# An antibody Fv against the flagellar protein FliT

The target is FliT from a Gammaproteobacteria bacterium: MSYSEPLWSKVIMMTDKMLDHARQEHWPDVTVIESQRQVLIKQCFDSSTALSALATVRDNIMQVMRVDKEISQLCEKKRASIAIDLNGQRHSRKACQSYQQCG

The starting design is an antibody Fv: VH: QVQLVQSGAEVKKPGSSVKVSCKASGGSFTESIISWVRQAPGQGLEWMGGIIIIIDTANYAQKFQGRVTITADESTSTAYMELSSLRSEDTAVYYCARDLLSKLYLDFWGQGTLVTVSS VL: DIVMTQSPDSLAVSLGERATINCKSSQSLFYSKNNKNLLAWYQQKPGQPPKLLIYWASSRESGVPDRFSGSGSGTDFTLTISSLQAEDVAVYYCQQVLQSPLTFGQGTKVEIK

In silico complex, binder last:
């Protein structure tokens, strides 16, 4: 049994595309890709296969988080006067709503 | 100064369920993995499962699949482990332990919760 | 599952002498992305939770005395207590964190001879 490396590679590619769009201030595209990425991230965490390579899965999560942090910083620069205040929402749902506020 | 504080000891009858809480303070809960490890009297350590907080996803050891549920509440920085269909061999001390996504080792442990299963 | 096997099961050592605990894994614990062996050592004193001593096979956790050292790679690892103190009486566990399920060795009880 092996975890799905092709799925993680696609998640990473989509994350890089999100950063490209964020740098070009194409915020609606960031939002669309983020929503599509959420579906693939969930597929990466199917039962035993996704988590059998725990260290690798954790590194992939960390890579996505690093890029998402940069995207969030770009969003904050554009909308410096607006604080992002998301009550009790899930991480991926919270991130999606934040990008919409930049557009 | 990370702390993990667990709920108190419990006495349960066979066939019932137990839910143990683990409240974290002094660190980044969102970037944590919370593992649950049990230790039967006089025995070694047995990993039951863990939850990656940021993606709200739990993974379980096959032995416990179907009987254990691990959840977390980010608003209270608390993880939970529920074990159902209890048997006498489930008598053990149950520990929560923290791992950060960036570290890959269990650096802080809760004080343990004794669960006794007897008729 | 990665099986972790410790030896010996128990060990009696005179104060000030060296204690050596071996841990073998059923497959390599080397993680190429960070060039570390994902093996940890824990100390558990009676009535207490486990306490982290060594991470990544050979890195000492903050606050752990320098008489504790870890070594080894791949499948073979060693915890050494260079000069045993009375407070070192405990059970010691190795653990792999490379993949799920996380697995522990069976433990090694260290006593004063």

The site is a mostly helical stretch of FliT. Target F45, L51, I61, M62 and M65 offer nonpolar surface to the VH loops, while target R58 forms a salt bridge with VH D99. VL meets target A55, T56 and D59, along with the loop residue S52. Numbering is sequential along each chain and follows no antibody scheme.

All structures and effects here come from comparing computed models, with nothing measured.

## VH D99T + L101D

The double change VH D99T + L101D is predicted to diminish binding. In the starting CDR-H3, D99 pairs with target R58, and L101 lies against target R58, I61, M62 and M65. The mutant cannot be placed reliably, but losing a salt bridge and bringing a carboxylate to nonpolar surface are both plausible costs.

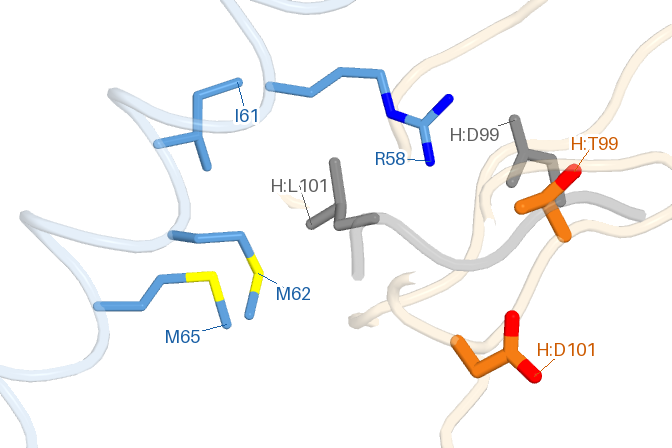
VH D99T + L101D is overlaid on the earlier pose near target R58, I61, M62 and M65, with old side chains gray, new ones orange and target residues blue. Only one of the repeated predictions is pictured each time, with dashes for its possible hydrogen bonds; some don't hold up in repeat predictions, and the text doesn't count them.

## VH D56Q + VL Q99V

With VH D56Q + VL Q99V, predicted affinity is essentially unchanged. Neither residue at VH 56 engages the target steadily, and valine at VL 99 touches target S52 as glutamine does. VL L102 gains contact with target L54 to no evident benefit, so the starting design stays.

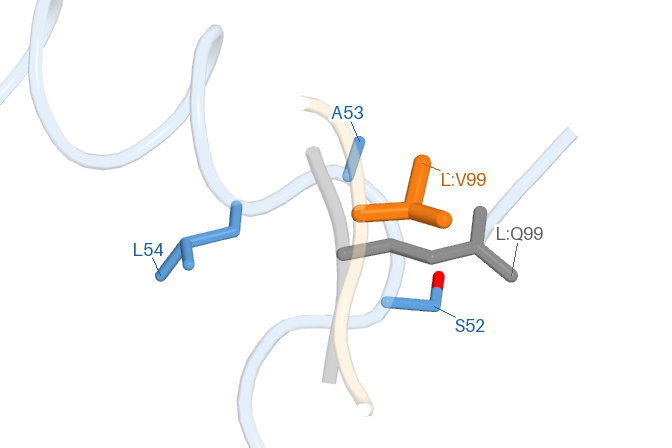
VL Q99V is shown beside target S52, A53 and L54.

## VH I55V

Predicted affinity rises with VH I55V, making this mutant the best design so far. The CDR-H2 side chain loses a methyl group but still rests on target F45, and nearby VH I52 now reaches target L51. The smaller residue may let the loop settle more closely.

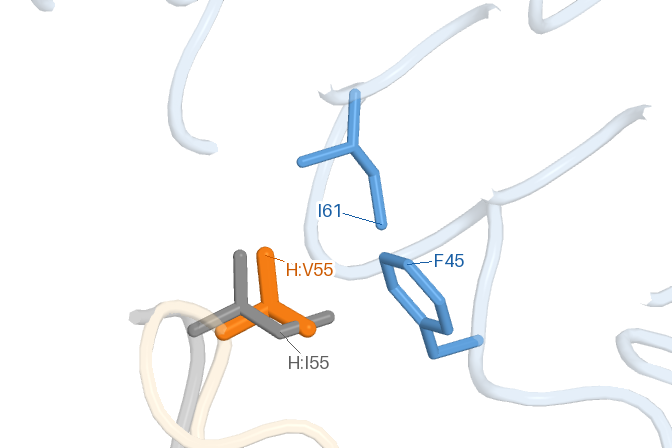
VH I55V is shown with target F45 and I61.

## VH S102I + VL K33L

The mutant VH S102I + VL K33L is a much poorer predicted binder. Beforehand, VH S102 touches target M62 and VL K33 lies against target D59; afterward, no dependable pose emerges. Added bulk in CDR-H3 or the loss of a positive charge near D59 could be responsible.

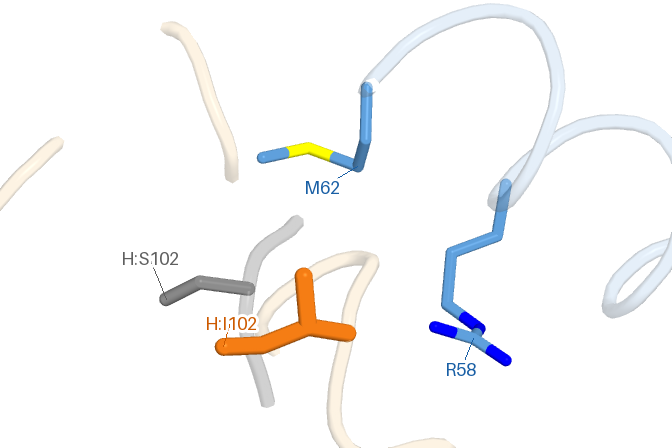
VH S102I is shown near target R58 and M62.

## VL Y31K

Predicted binding is weaker with VL Y31K. The CDR-L1 tyrosine covers target A55, T56 and D59, hydrogen bonding to D59 and the A55 backbone. Lysine still touches A55, bonds to T56 and forms a salt bridge with D59, but the backbone hydrogen bond from VH L100 to target R58 disappears. A charge pair apparently cannot replace the ring's broad fit.

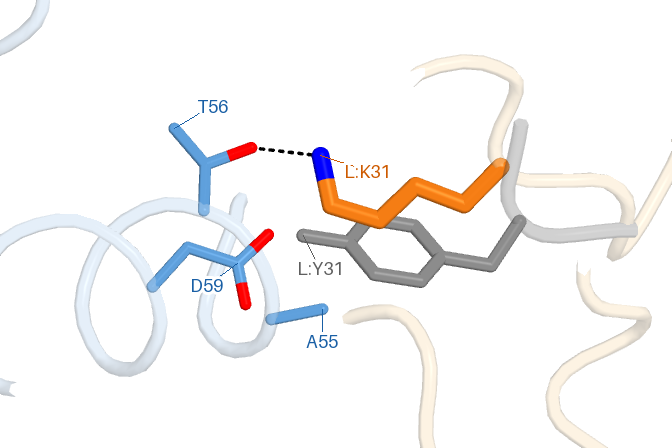
VL Y31K is shown against target A55, T56 and D59.

## VH V55I + K103D

Combining VH V55I + K103D decreases predicted affinity. The restored isoleucine touches target F45 and I61, while VH 103 gives up a glancing contact with target R58. VH T57 also leaves F45, and VH L100 loses its bond to R58. Undoing the favorable valine probably contributes, though the aspartate's share is unknown.

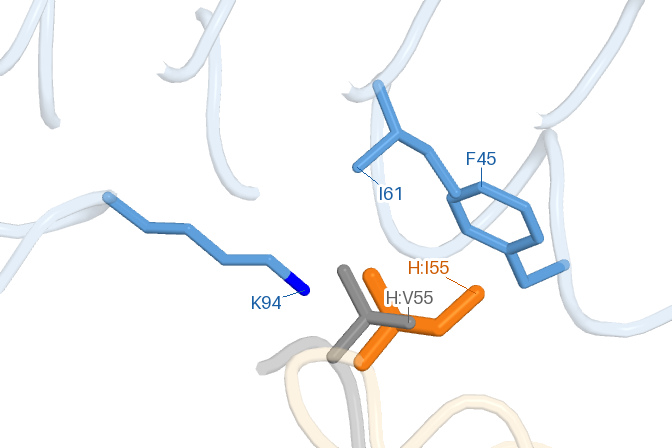
VH V55I is shown with target F45, I61 and K94.

## VH L100F + L101R

Predicted affinity falls sharply with VH L100F + L101R. In the best design so far, both leucines hydrogen bond to target R58 through their backbones, and L101 also leans on target R58 and M62. The mutant's placement is uncertain. Arginine may be unwelcome beside R58, or phenylalanine may distort the loop.

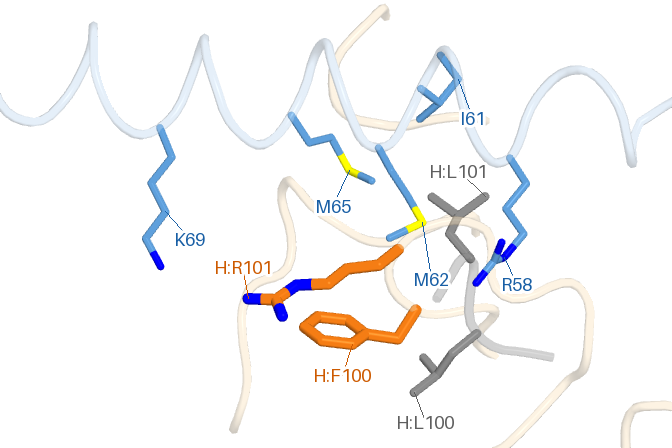
VH L100F + L101R is shown near target R58, I61, M62 and M65.

## VL Q99F

VL Q99F makes a poorer predicted binder. The CDR-L3 glutamine only grazes target S52 and L54, whereas phenylalanine rests on target A53, and VL L98 gains a backbone bond with L54. However, VH I52 and N59 lose target L51, and VH L100 loses its bond to target R58. The local gain seems to come at the expense of VH.

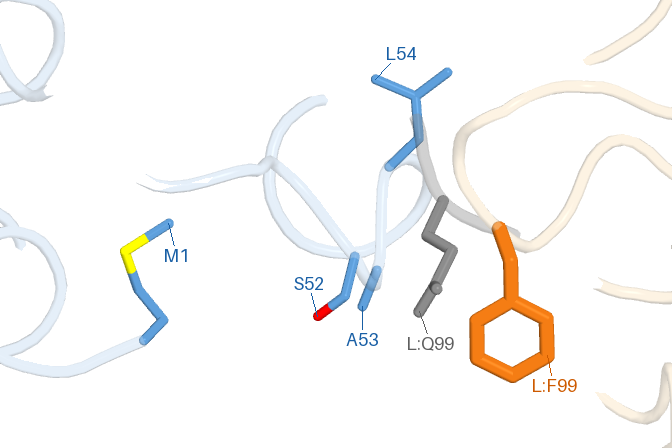
VL Q99F is shown beside target S52, A53 and L54.

## VH K103S

VH K103S leaves predicted binding about the same and is not kept. Lysine and serine both merely brush target R58, suggesting that this CDR-H3 side chain contributes little.

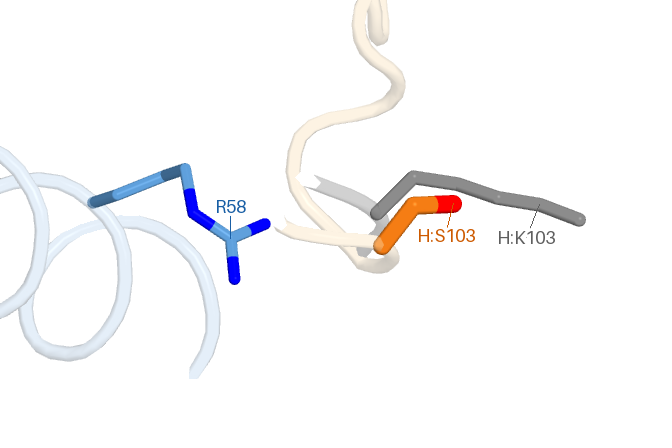
VH K103S is shown with target R58.

## VL K33R + N34R

The pair VL K33R + N34R is predicted to boost binding, and both changes are carried forward. VL R33 keeps the lysine's contact with target D59 and adds hydrogen bonds to the D59 backbone and target N60. VL R34 forms a salt bridge with D59, where asparagine has no steady partner. Long, positive hydrogen bond donors suit this acidic, polar patch, although neither change is tested alone.

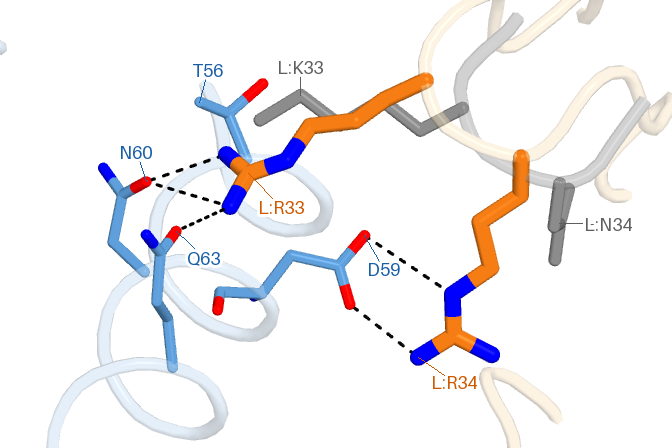
VL K33R + N34R is shown with target T56, D59, N60 and Q63.

## VH D99Y + L100E

Predicted binding is far weaker with VH D99Y + L100E. Tyrosine trades the salt bridge to target R58 for contact with target L54, and glutamate lacks the leucine's backbone bond to R58. VH I33, S102 and L104 lose contacts too, while VL R34 ends up near the like charge of R58. The network around that target arginine appears to unravel.

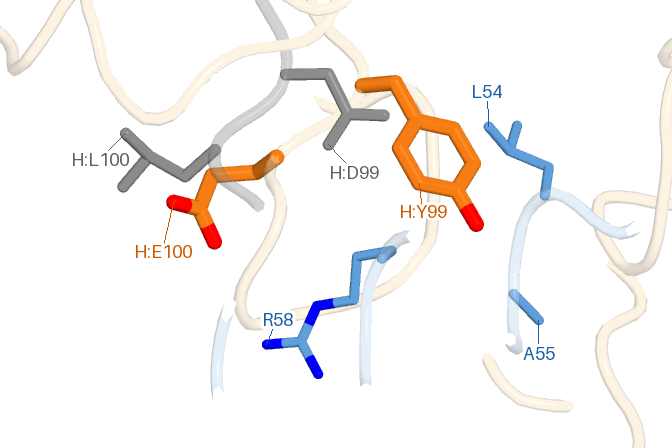
VH D99Y + L100E is shown near target L54, A55 and R58.

## VH E31Y

Predicted affinity decreases with VH E31Y. Either residue at this CDR-H1 position touches target M65, while in the other chain VL S100 loses contact with target L54. The local contacts do not explain the decline.

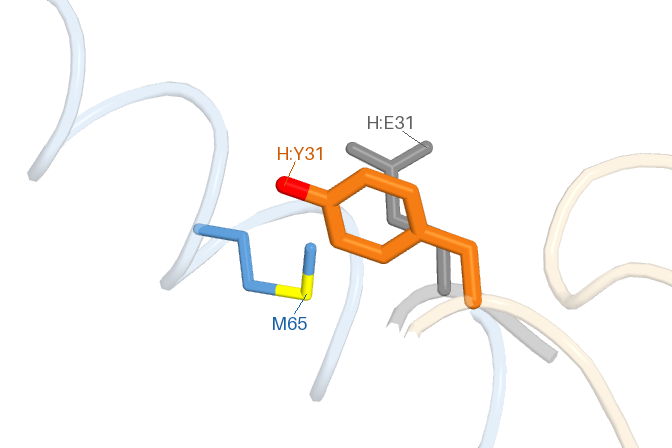
VH E31Y is shown beside target M65.

## VH S102T + VL L98F

Together, VH S102T + VL L98F are predicted to diminish binding greatly. Threonine still meets target M62, and phenylalanine preserves the backbone bond with target A55. Elsewhere, VH L101 gains target I61, but VH I52 loses target L51 and VL S100 loses target L54. Either larger side chain might shift the fit, though these modest differences hardly account for so large a drop.

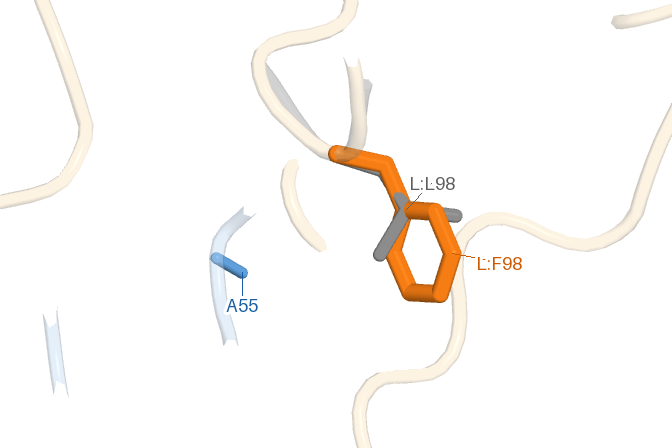
VL L98F is shown with target A55.

## VL S100D

With VL S100D, predicted affinity falls. The CDR-L3 serine touches target L54 and shares a backbone hydrogen bond with target S52. Aspartate loses that bond and lies against target L51 and L54, while VH I52 parts from L51. A carboxylate is probably a poor neighbor for these leucines.

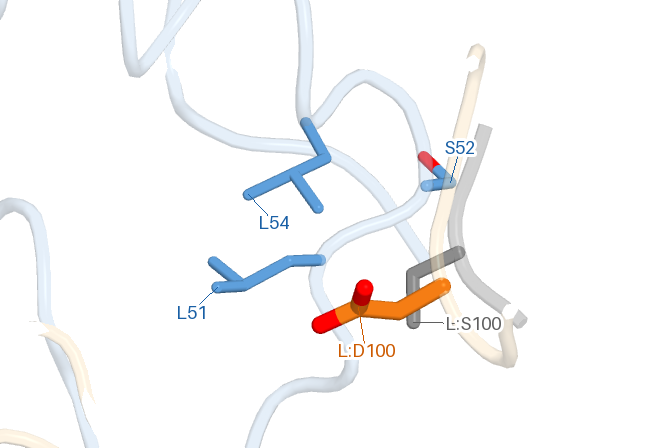
VL S100D is shown among target L51, S52 and L54.

## VH I52R

VH I52R yields a far poorer predicted binder. Isoleucine fits against target L51 and I61, whereas arginine only skims these residues and target F45. VH L101 picks up contact with I61, but a long, charged side chain seems ill suited to this hydrophobic patch.

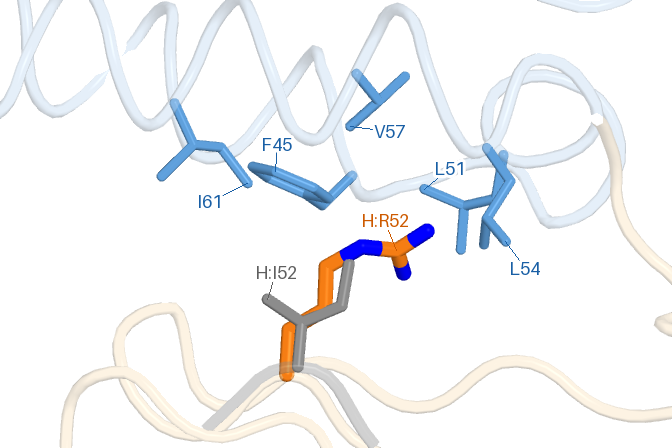
VH I52R is shown with target F45, L51, L54, V57 and I61.

## VH S102P + VL S100D

Predicted affinity decreases steeply with VH S102P + VL S100D. Proline retains contact with target M62, and aspartate again meets target L51 and L54, its backbone now bonding to L51 instead of S52. VL L102 gains L54, but VH I52, L100 and L104 lose their links to target L51, R58 and A55, respectively. Since S100D alone costs less, proline probably adds to the penalty, perhaps by constraining CDR-H3.

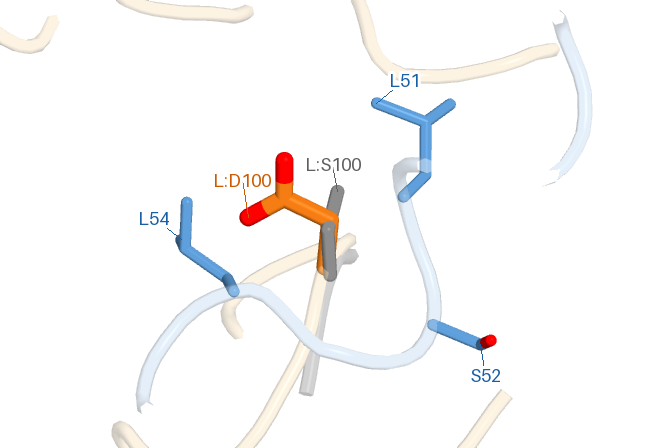
VL S100D is shown in the double mutant with target L51, S52 and L54.

## VH L104H

Predicted binding is stronger with VH L104H, and the change is kept. Histidine preserves the leucine's contacts with target A55 and R58 while adding hydrogen bonds to target R58 and D59. Its ring can both donate and accept such bonds, which likely suits a CDR-H3 position beside these opposite charges.

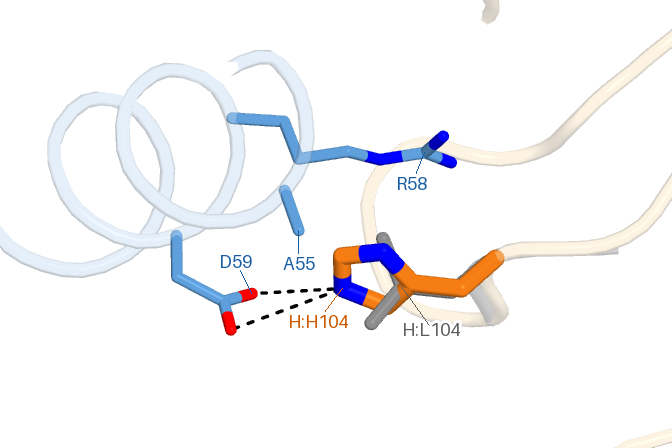
VH L104H is shown against target A55, R58 and D59.

## The final design and what FliT favors

The best design overall carries VH I55V + L104H and VL K33R + N34R: VH: QVQLVQSGAEVKKPGSSVKVSCKASGGSFTESIISWVRQAPGQGLEWMGGIIIIVDTANYAQKFQGRVTITADESTSTAYMELSSLRSEDTAVYYCARDLLSKHYLDFWGQGTLVTVSS VL: DIVMTQSPDSLAVSLGERATINCKSSQSLFYSRRNKNLLAWYQQKPGQPPKLLIYWASSRESGVPDRFSGSGSGTDFTLTISSLQAEDVAVYYCQQVLQSPLTFGQGTKVEIK

Its predicted binding is far stronger than that of the starting design, and its interface is modelled with moderate confidence.

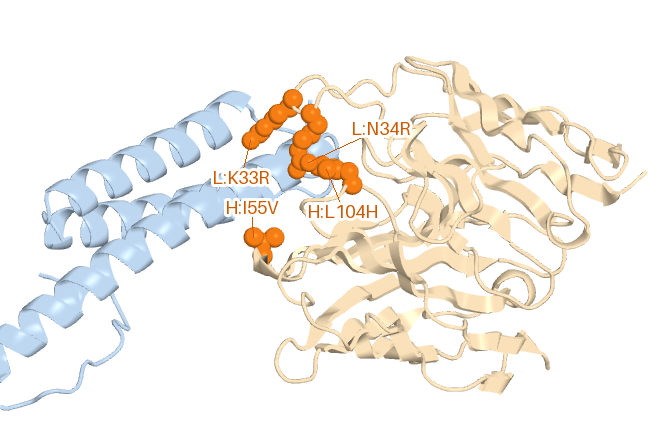
The whole final complex shows the target in pale blue, the binder in pale orange and the changed side chains as orange spheres.

The predictions favor polar partners around target R58 and D59. R58 takes an aspartate at VH 99 and backbone bonds from VH L100 and L101, with histidine at VH 104 linking it to D59. D59 is served by tyrosine at VL 31 and the arginine pair at VL 33 and 34.

The nonpolar surface of target F45, L51, I61 and M62 favors aliphatic partners: isoleucine at VH 52, valine at VH 55 and leucine at VH 101. Along target S52 to A55, VL L98 and S100 supply backbone hydrogen bonds worth preserving.

The models disfavor charge against nonpolar surface, as at VH 52 and VL 100, and the aromatic replacements tried at VH 31 and VL 99. Serine is the safest choice at VH 102, although its replacements, like those at VH 99 to 101, appear only in double mutants. Overall, the predictions favor changes that add contacts while leaving the bonds to target R58 and the packing around target L51 intact.